The target is a response regulator of citrate/malate metabolism from Piscirickettsia. Its binding site spans a strand, neighbouring helices and loops, mixing hydrophobic patches with charged side chains.

Target sequence: MKTIIFIESDKDDAKVFQEVFNQSKTIDCKLLIEDNAEEVFQLLSNGVIEVDLLVLDMSQRKINPHCLLKKIKDDLKEDCPYILVMGESIAELSVESAYREGADCYLIKPEITSRYQEIIYHLENYLVEKKQIPAELNLIDQHKNIA

Starting nanobody, the first working design: QVQLVESGGGSVQAGGSLRLSCAASGNISDIDTVGWFRQAPGKEREGVAALRTYHGRTYYADSVKGRFTVSLDNAKNTVYLQMNSLKPEDTALYYCAALRLEEVEGYRTLHYTIYWGQGTQVTVSA

All structures and effects on binding were computed rather than measured. Target residues are labelled as such below, and all others belong to the binder.

The first trial was L110D/H111M, in CDR3. L110 lay against target K30 and L32 and paired its backbone with target L31, while H111 grazed target L32. The pair was predicted to be very harmful. No reliable pose emerged, possibly because aspartate suited the partly hydrophobic strand surface poorly.

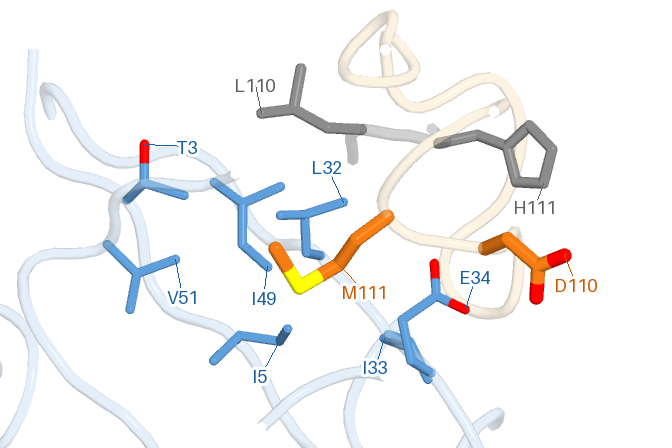
L110D/H111M overlaid on the earlier pose near target L32, I33 and E34, with old side chains gray, new ones orange and target residues blue. These views use one predicted model apiece and draw its polar contacts as dashes; the description keeps to bonds found in a majority of the models.

Next came R52H/E105D. In CDR2, R52 formed a salt bridge with target E50 and hydrogen-bonded to the backbone of target G47 and I49; E105, in CDR3, had no steady partner. Predicted to be very helpful, both substitutions entered the working design. H52 kept the bond to target G47 and rested against target E50, which Y59 now also hydrogen-bonded. The compact histidine may have made room for Y59, though neither substitution was tested alone.

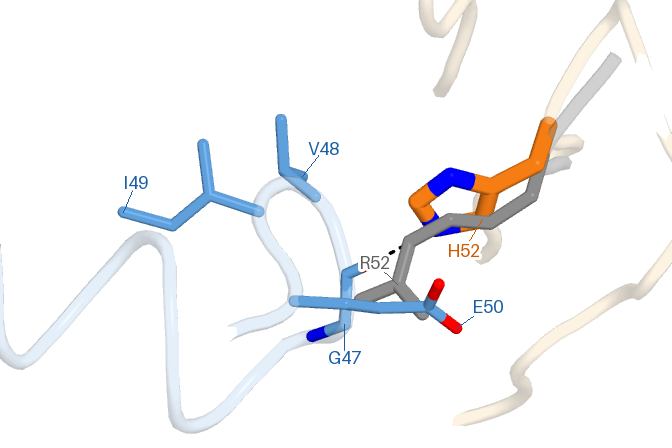
R52H beside target G47, V48, I49 and E50.

E103W/Y112H changed two CDR3 residues. E103 had a salt bridge to target K30, and Y112 nestled among target L32, E34, V40 and L43 while hydrogen-bonding to target E39. The predicted effect was very harmful. The binder could not be placed with confidence; losing the charge pair, shrinking the ring at 112, or both could be responsible.

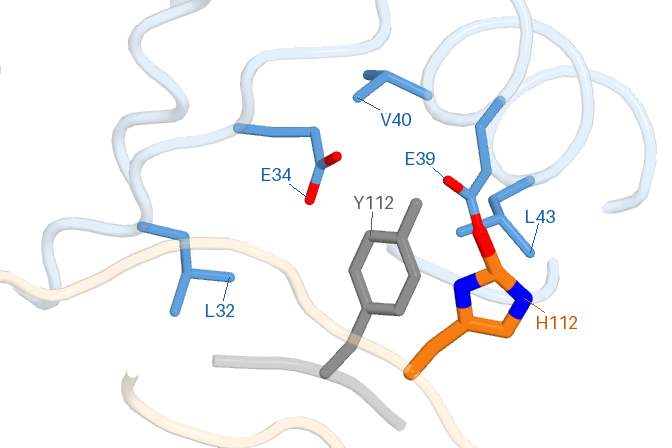
Y112H among target L32, E34, E39, V40 and L43.

R108K/T109D altered the middle of CDR3. R108 hydrogen-bonded to the backbone of target F21, T26 and C29 and formed a salt bridge with target E124, while T109 bonded to target Q18. This was predicted to be strongly harmful. The binder shifted, leaving K108 barely in contact and D109 near the like charge of target D35. Lysine keeps the positive charge but probably could not reproduce arginine's spread of hydrogen bonds.

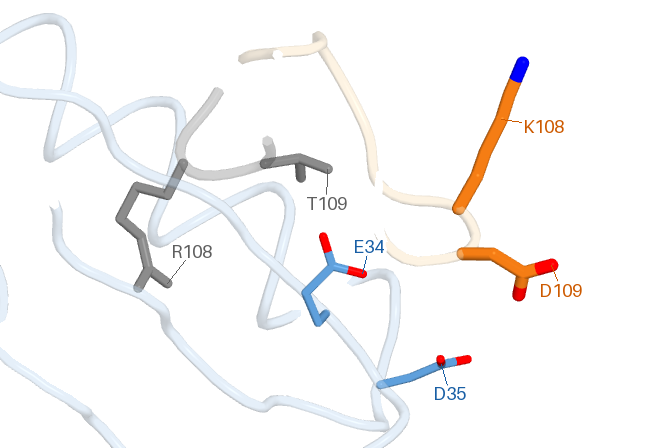
R108K/T109D near target E34 and D35, with the old binder overlaid on the new pose.

R108Y/H111N replaced the same arginine along with H111, which by now hydrogen-bonded to target E34. A large harmful effect was predicted. In a shifted pose, Y108 lay on target K30 and L32, N111 hardly reached target E34, and T33 and F37 no longer rested on target V48. The new contacts apparently did not make up for the old arrangement.

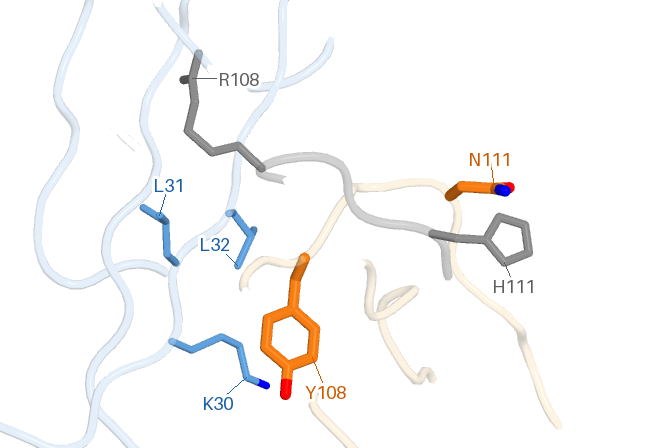
R108Y/H111N near target K30, L31 and L32, with the old binder overlaid on the new pose.

T33S/T109V exchanged two threonines. T33, in CDR1, touched target V48 and bonded to its backbone, and T109 bonded to target Q18. The pair was predicted to be helpful and was carried forward. S33 preserved the old contacts, while V109 lay against target Q18 and F21. D105 gained hydrogen bonds to target Q18 and N22, although E103 lost its salt bridge. Valine has a methyl in place of threonine's hydroxyl, which plausibly suited the nearby aromatic ring, but S33 may also have contributed.

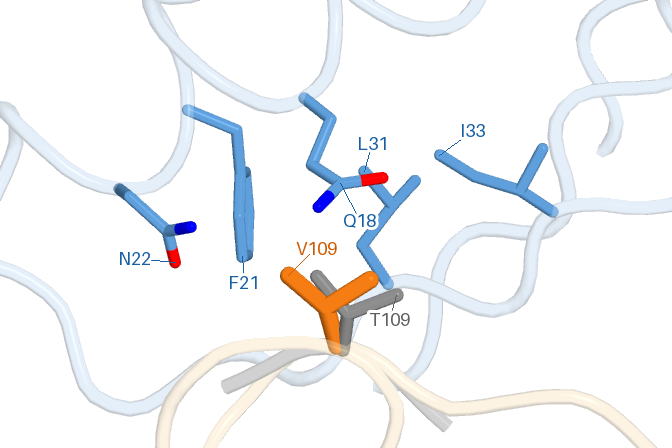
T109V beside target Q18, F21 and L31.

R108L/V109Q followed. R108 now bonded to the backbone of target F21, S24 and C29, and V109 covered target Q18 and F21. The change was predicted to be very harmful and gave no dependable pose. Leucine's side chain cannot donate hydrogen bonds, and glutamine is longer and more polar than valine, so either could have disturbed the fit.

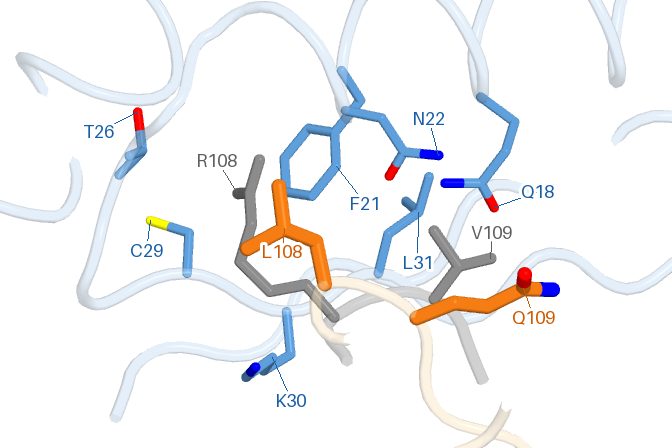
R108L/V109Q near target Q18, F21 and C29.

Y59Q/R108F paired another replacement of that arginine with one in CDR2, where Y59 touched target G47 and hydrogen-bonded to target E50. Prediction marked it as highly harmful. With no trustworthy structure, one can only infer that two separate patches lost useful hydrogen bonds together.

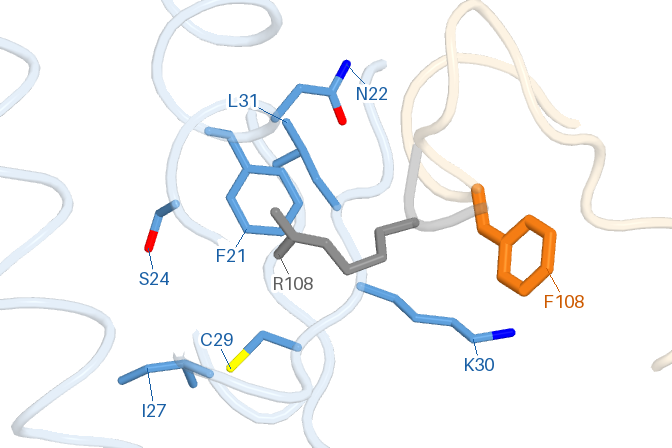
R108F overlaid on the earlier pose near target F21, S24 and C29.

R108Y/V109T revisited the two residues lying against target F21, restoring threonine at 109. It was predicted to be severely harmful, and the pose was uncertain. Threonine had been compatible with earlier designs, so suspicion falls mainly on losing the arginine.

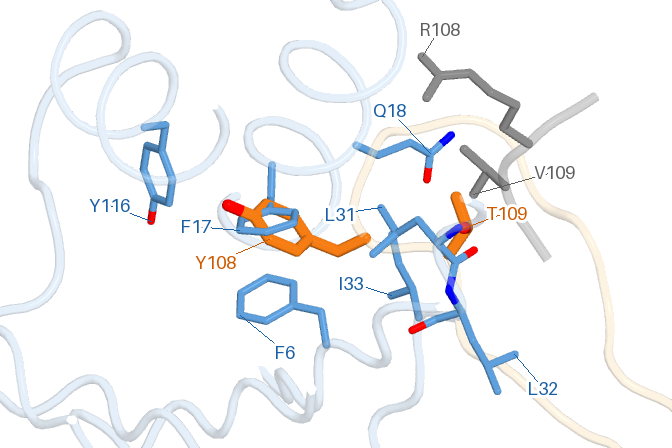
R108Y/V109T overlaid on the earlier pose near target Q18, L31 and I33.

In L99G/Y112F, the old CDR3 leucine touched target V48 and I49, and the tyrosine bonded to target E39. Together the substitutions were predicted to be very harmful. No convincing pose was found. Glycine removes a hydrophobic side chain and phenylalanine lacks tyrosine's hydroxyl, and either loss may have mattered.

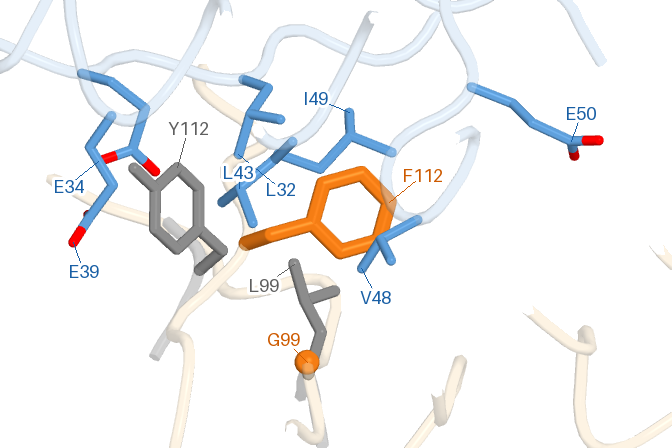
L99G/Y112F overlaid on the earlier pose near target E39, V48 and I49.

Y112M/I114E replaced two CDR3 residues that both leaned on target L43. The predicted result was strongly harmful, with no settled placement for the binder. A flexible chain in place of the ring, plus a new negative charge, probably matched this hydrophobic, acid-rimmed patch poorly.

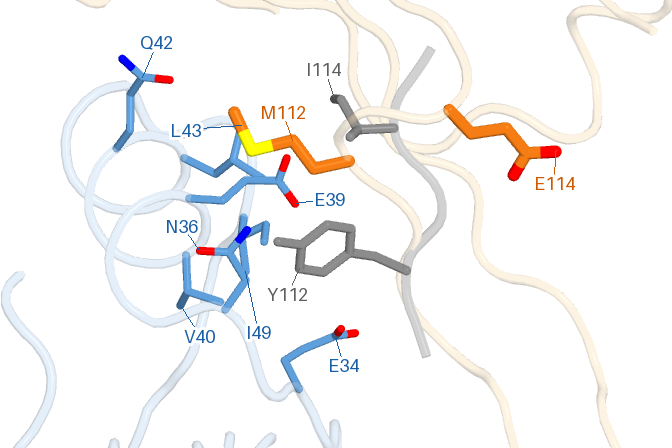
Y112M/I114E overlaid on the earlier pose near target E34, E39 and L43.

Y107G/L110Y came next, also in CDR3. Y107 had no lasting contact, while L110 touched target K30 and paired its backbone with target L31 and I33. This pair was predicted to be helpful and joined the working design. Y110 kept the same contacts and G107 still had no steady partner, but V109 reached target L31 and framework R45 bonded to target Q42. Contacts at the substituted positions do not explain the gain; glycine may have let the loop settle more comfortably.

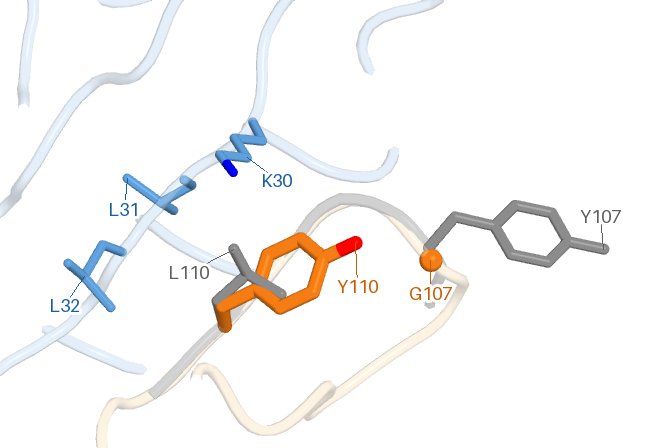
Y107G/L110Y with target K30, L31 and L32.

Y59D/Y112R put charges in place of the tyrosines that bonded to target E50 and E39, respectively. It was predicted to be very harmful. R112 did form salt bridges with target E34 and E39, but lacked the ring's contacts with target V40 and I49. Meanwhile, D59 lost target E50 and H111 lost target E34. Complementary charge at 112 was apparently too little to offset these losses.

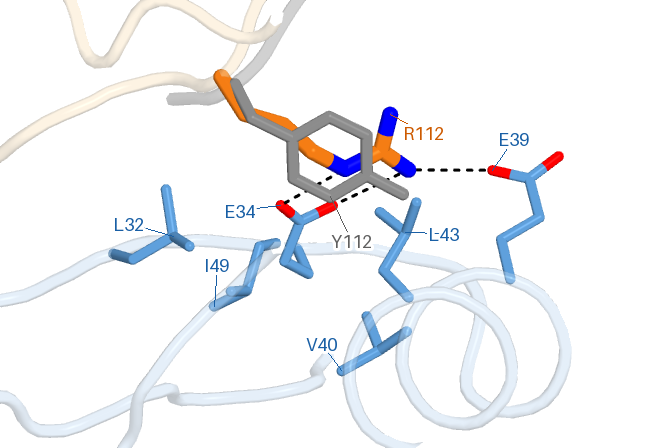
Y112R among target E34, E39, V40, L43 and I49.

G35M/V104N changed two marginal contacts: G35 in CDR1 skimmed target N46 and V48, and V104 in CDR3 skimmed target Q18. A strongly harmful effect was predicted. N104 stayed peripheral, while M35 pressed on target V48, and S33, F37 and R45 each lost a contact nearby. The added bulk may have crowded an already close fit.

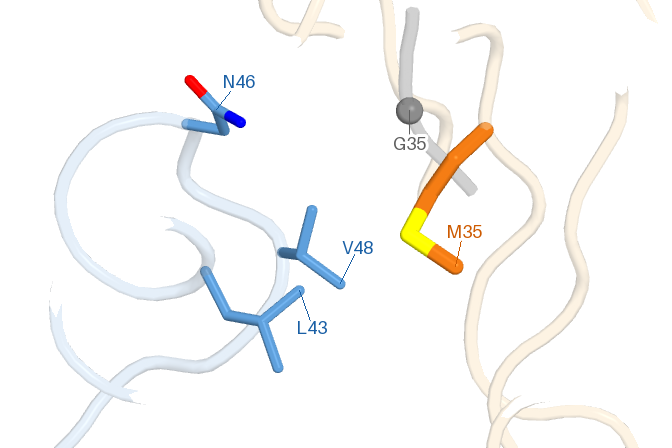
G35M beside target L43, N46 and V48.

S33F/H111L placed hydrophobic side chains where serine had bonded to the backbone of target V48 and histidine to target E34. The pair was predicted to be very harmful and yielded no reliable complex. Phenylalanine may have been too large for a position that accepted serine and threonine, though the leucine's share is unknown.

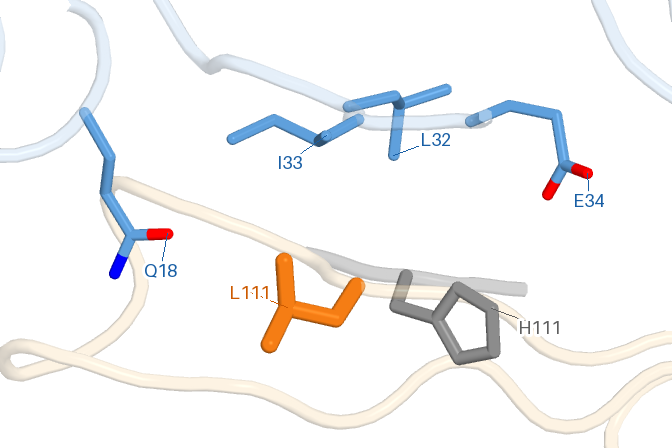
H111L near target L32, I33 and E34.

V104L/H111R enlarged both the valine that grazed target Q18 and the histidine bonded to target E34. This was predicted to be harmless but no improvement, so the working design stayed as it was. L104 remained marginal, R111 only brushed target I33 and E34, and D105 lost its bond to target Q18. The histidine's hydrogen bond therefore seemed dispensable, at least with arginine in its place.

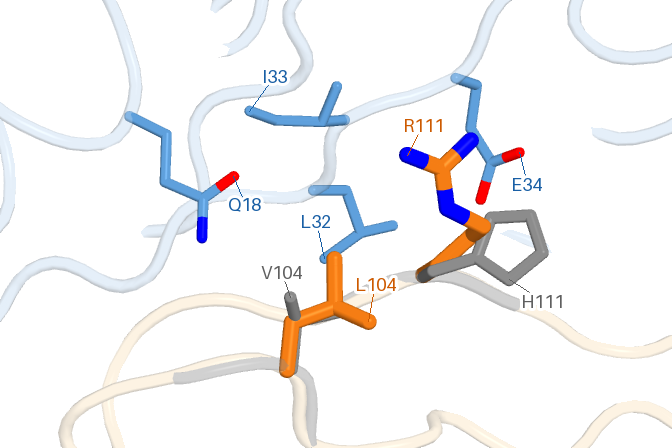
V104L/H111R near target Q18, I33 and E34.

R57I/Y112G replaced a CDR2 arginine salt-bridged to target E50 and D79, along with the tyrosine seated against target V40, L43 and I49. The combination was predicted to be highly harmful. I57 had no steady partner and G112 scarcely met the target. W116 picked up contacts with target E39 and L43, apparently without compensating for the missing ring and charge pairs.

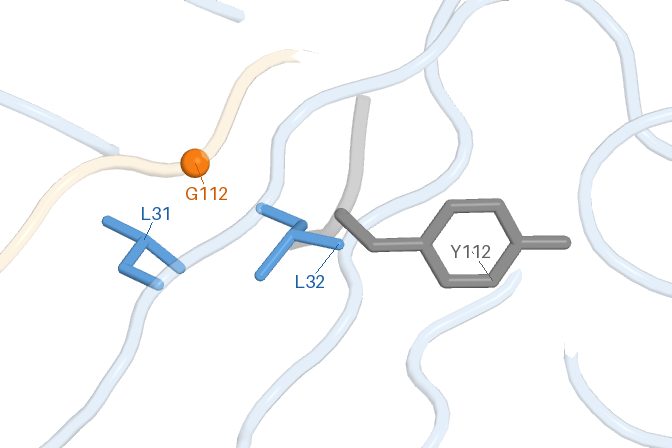
Y112G near target L31 and L32, with the old binder overlaid on the new pose.

The best design overall carried T33S/R52H/E105D/Y107G/T109V/L110Y. It had a confidently modelled interface and was predicted to be a large improvement on the start.

Final sequence: QVQLVESGGGSVQAGGSLRLSCAASGNISDIDSVGWFRQAPGKEREGVAALHTYHGRTYYADSVKGRFTVSLDNAKNTVYLQMNSLKPEDTALYYCAALRLEEVDGGRVYHYTIYWGQGTQVTVSA

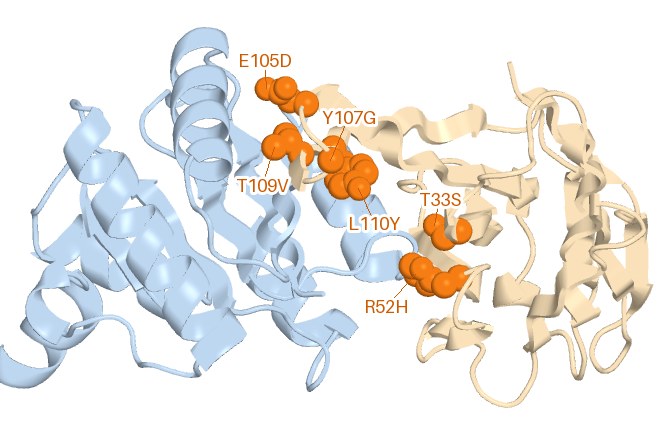
The final complex, with the target pale blue, the binder pale orange and side chains that differ from the start as orange spheres.

For this target, the predictions favor a CDR3 that pairs its backbone with target L31 and I33, flanked by arginine at 108 to bond with the target backbone around F21 and tyrosine at 112 to cover target V40, L43 and I49 while bonding to target E39. Every variant replacing either residue fared far worse, though each carried a second substitution. Between them, the favored designs had a small hydrophobic residue at 109 and leucine or tyrosine at 110, with aspartate at 105 and glycine at 107 nearby. Positions 104 and 111 allowed some variation.

Around the target loop from G47 to E50, the predictions favor small residues at 33 and 35, hydrophobic cover from F37 and L99, and H52, R57 and Y59 as partners for target E50. They argue against bulk at 33 or 35, acidic residues at 59, 109, 110 or 114, and trading a well-seated aromatic ring for charge alone.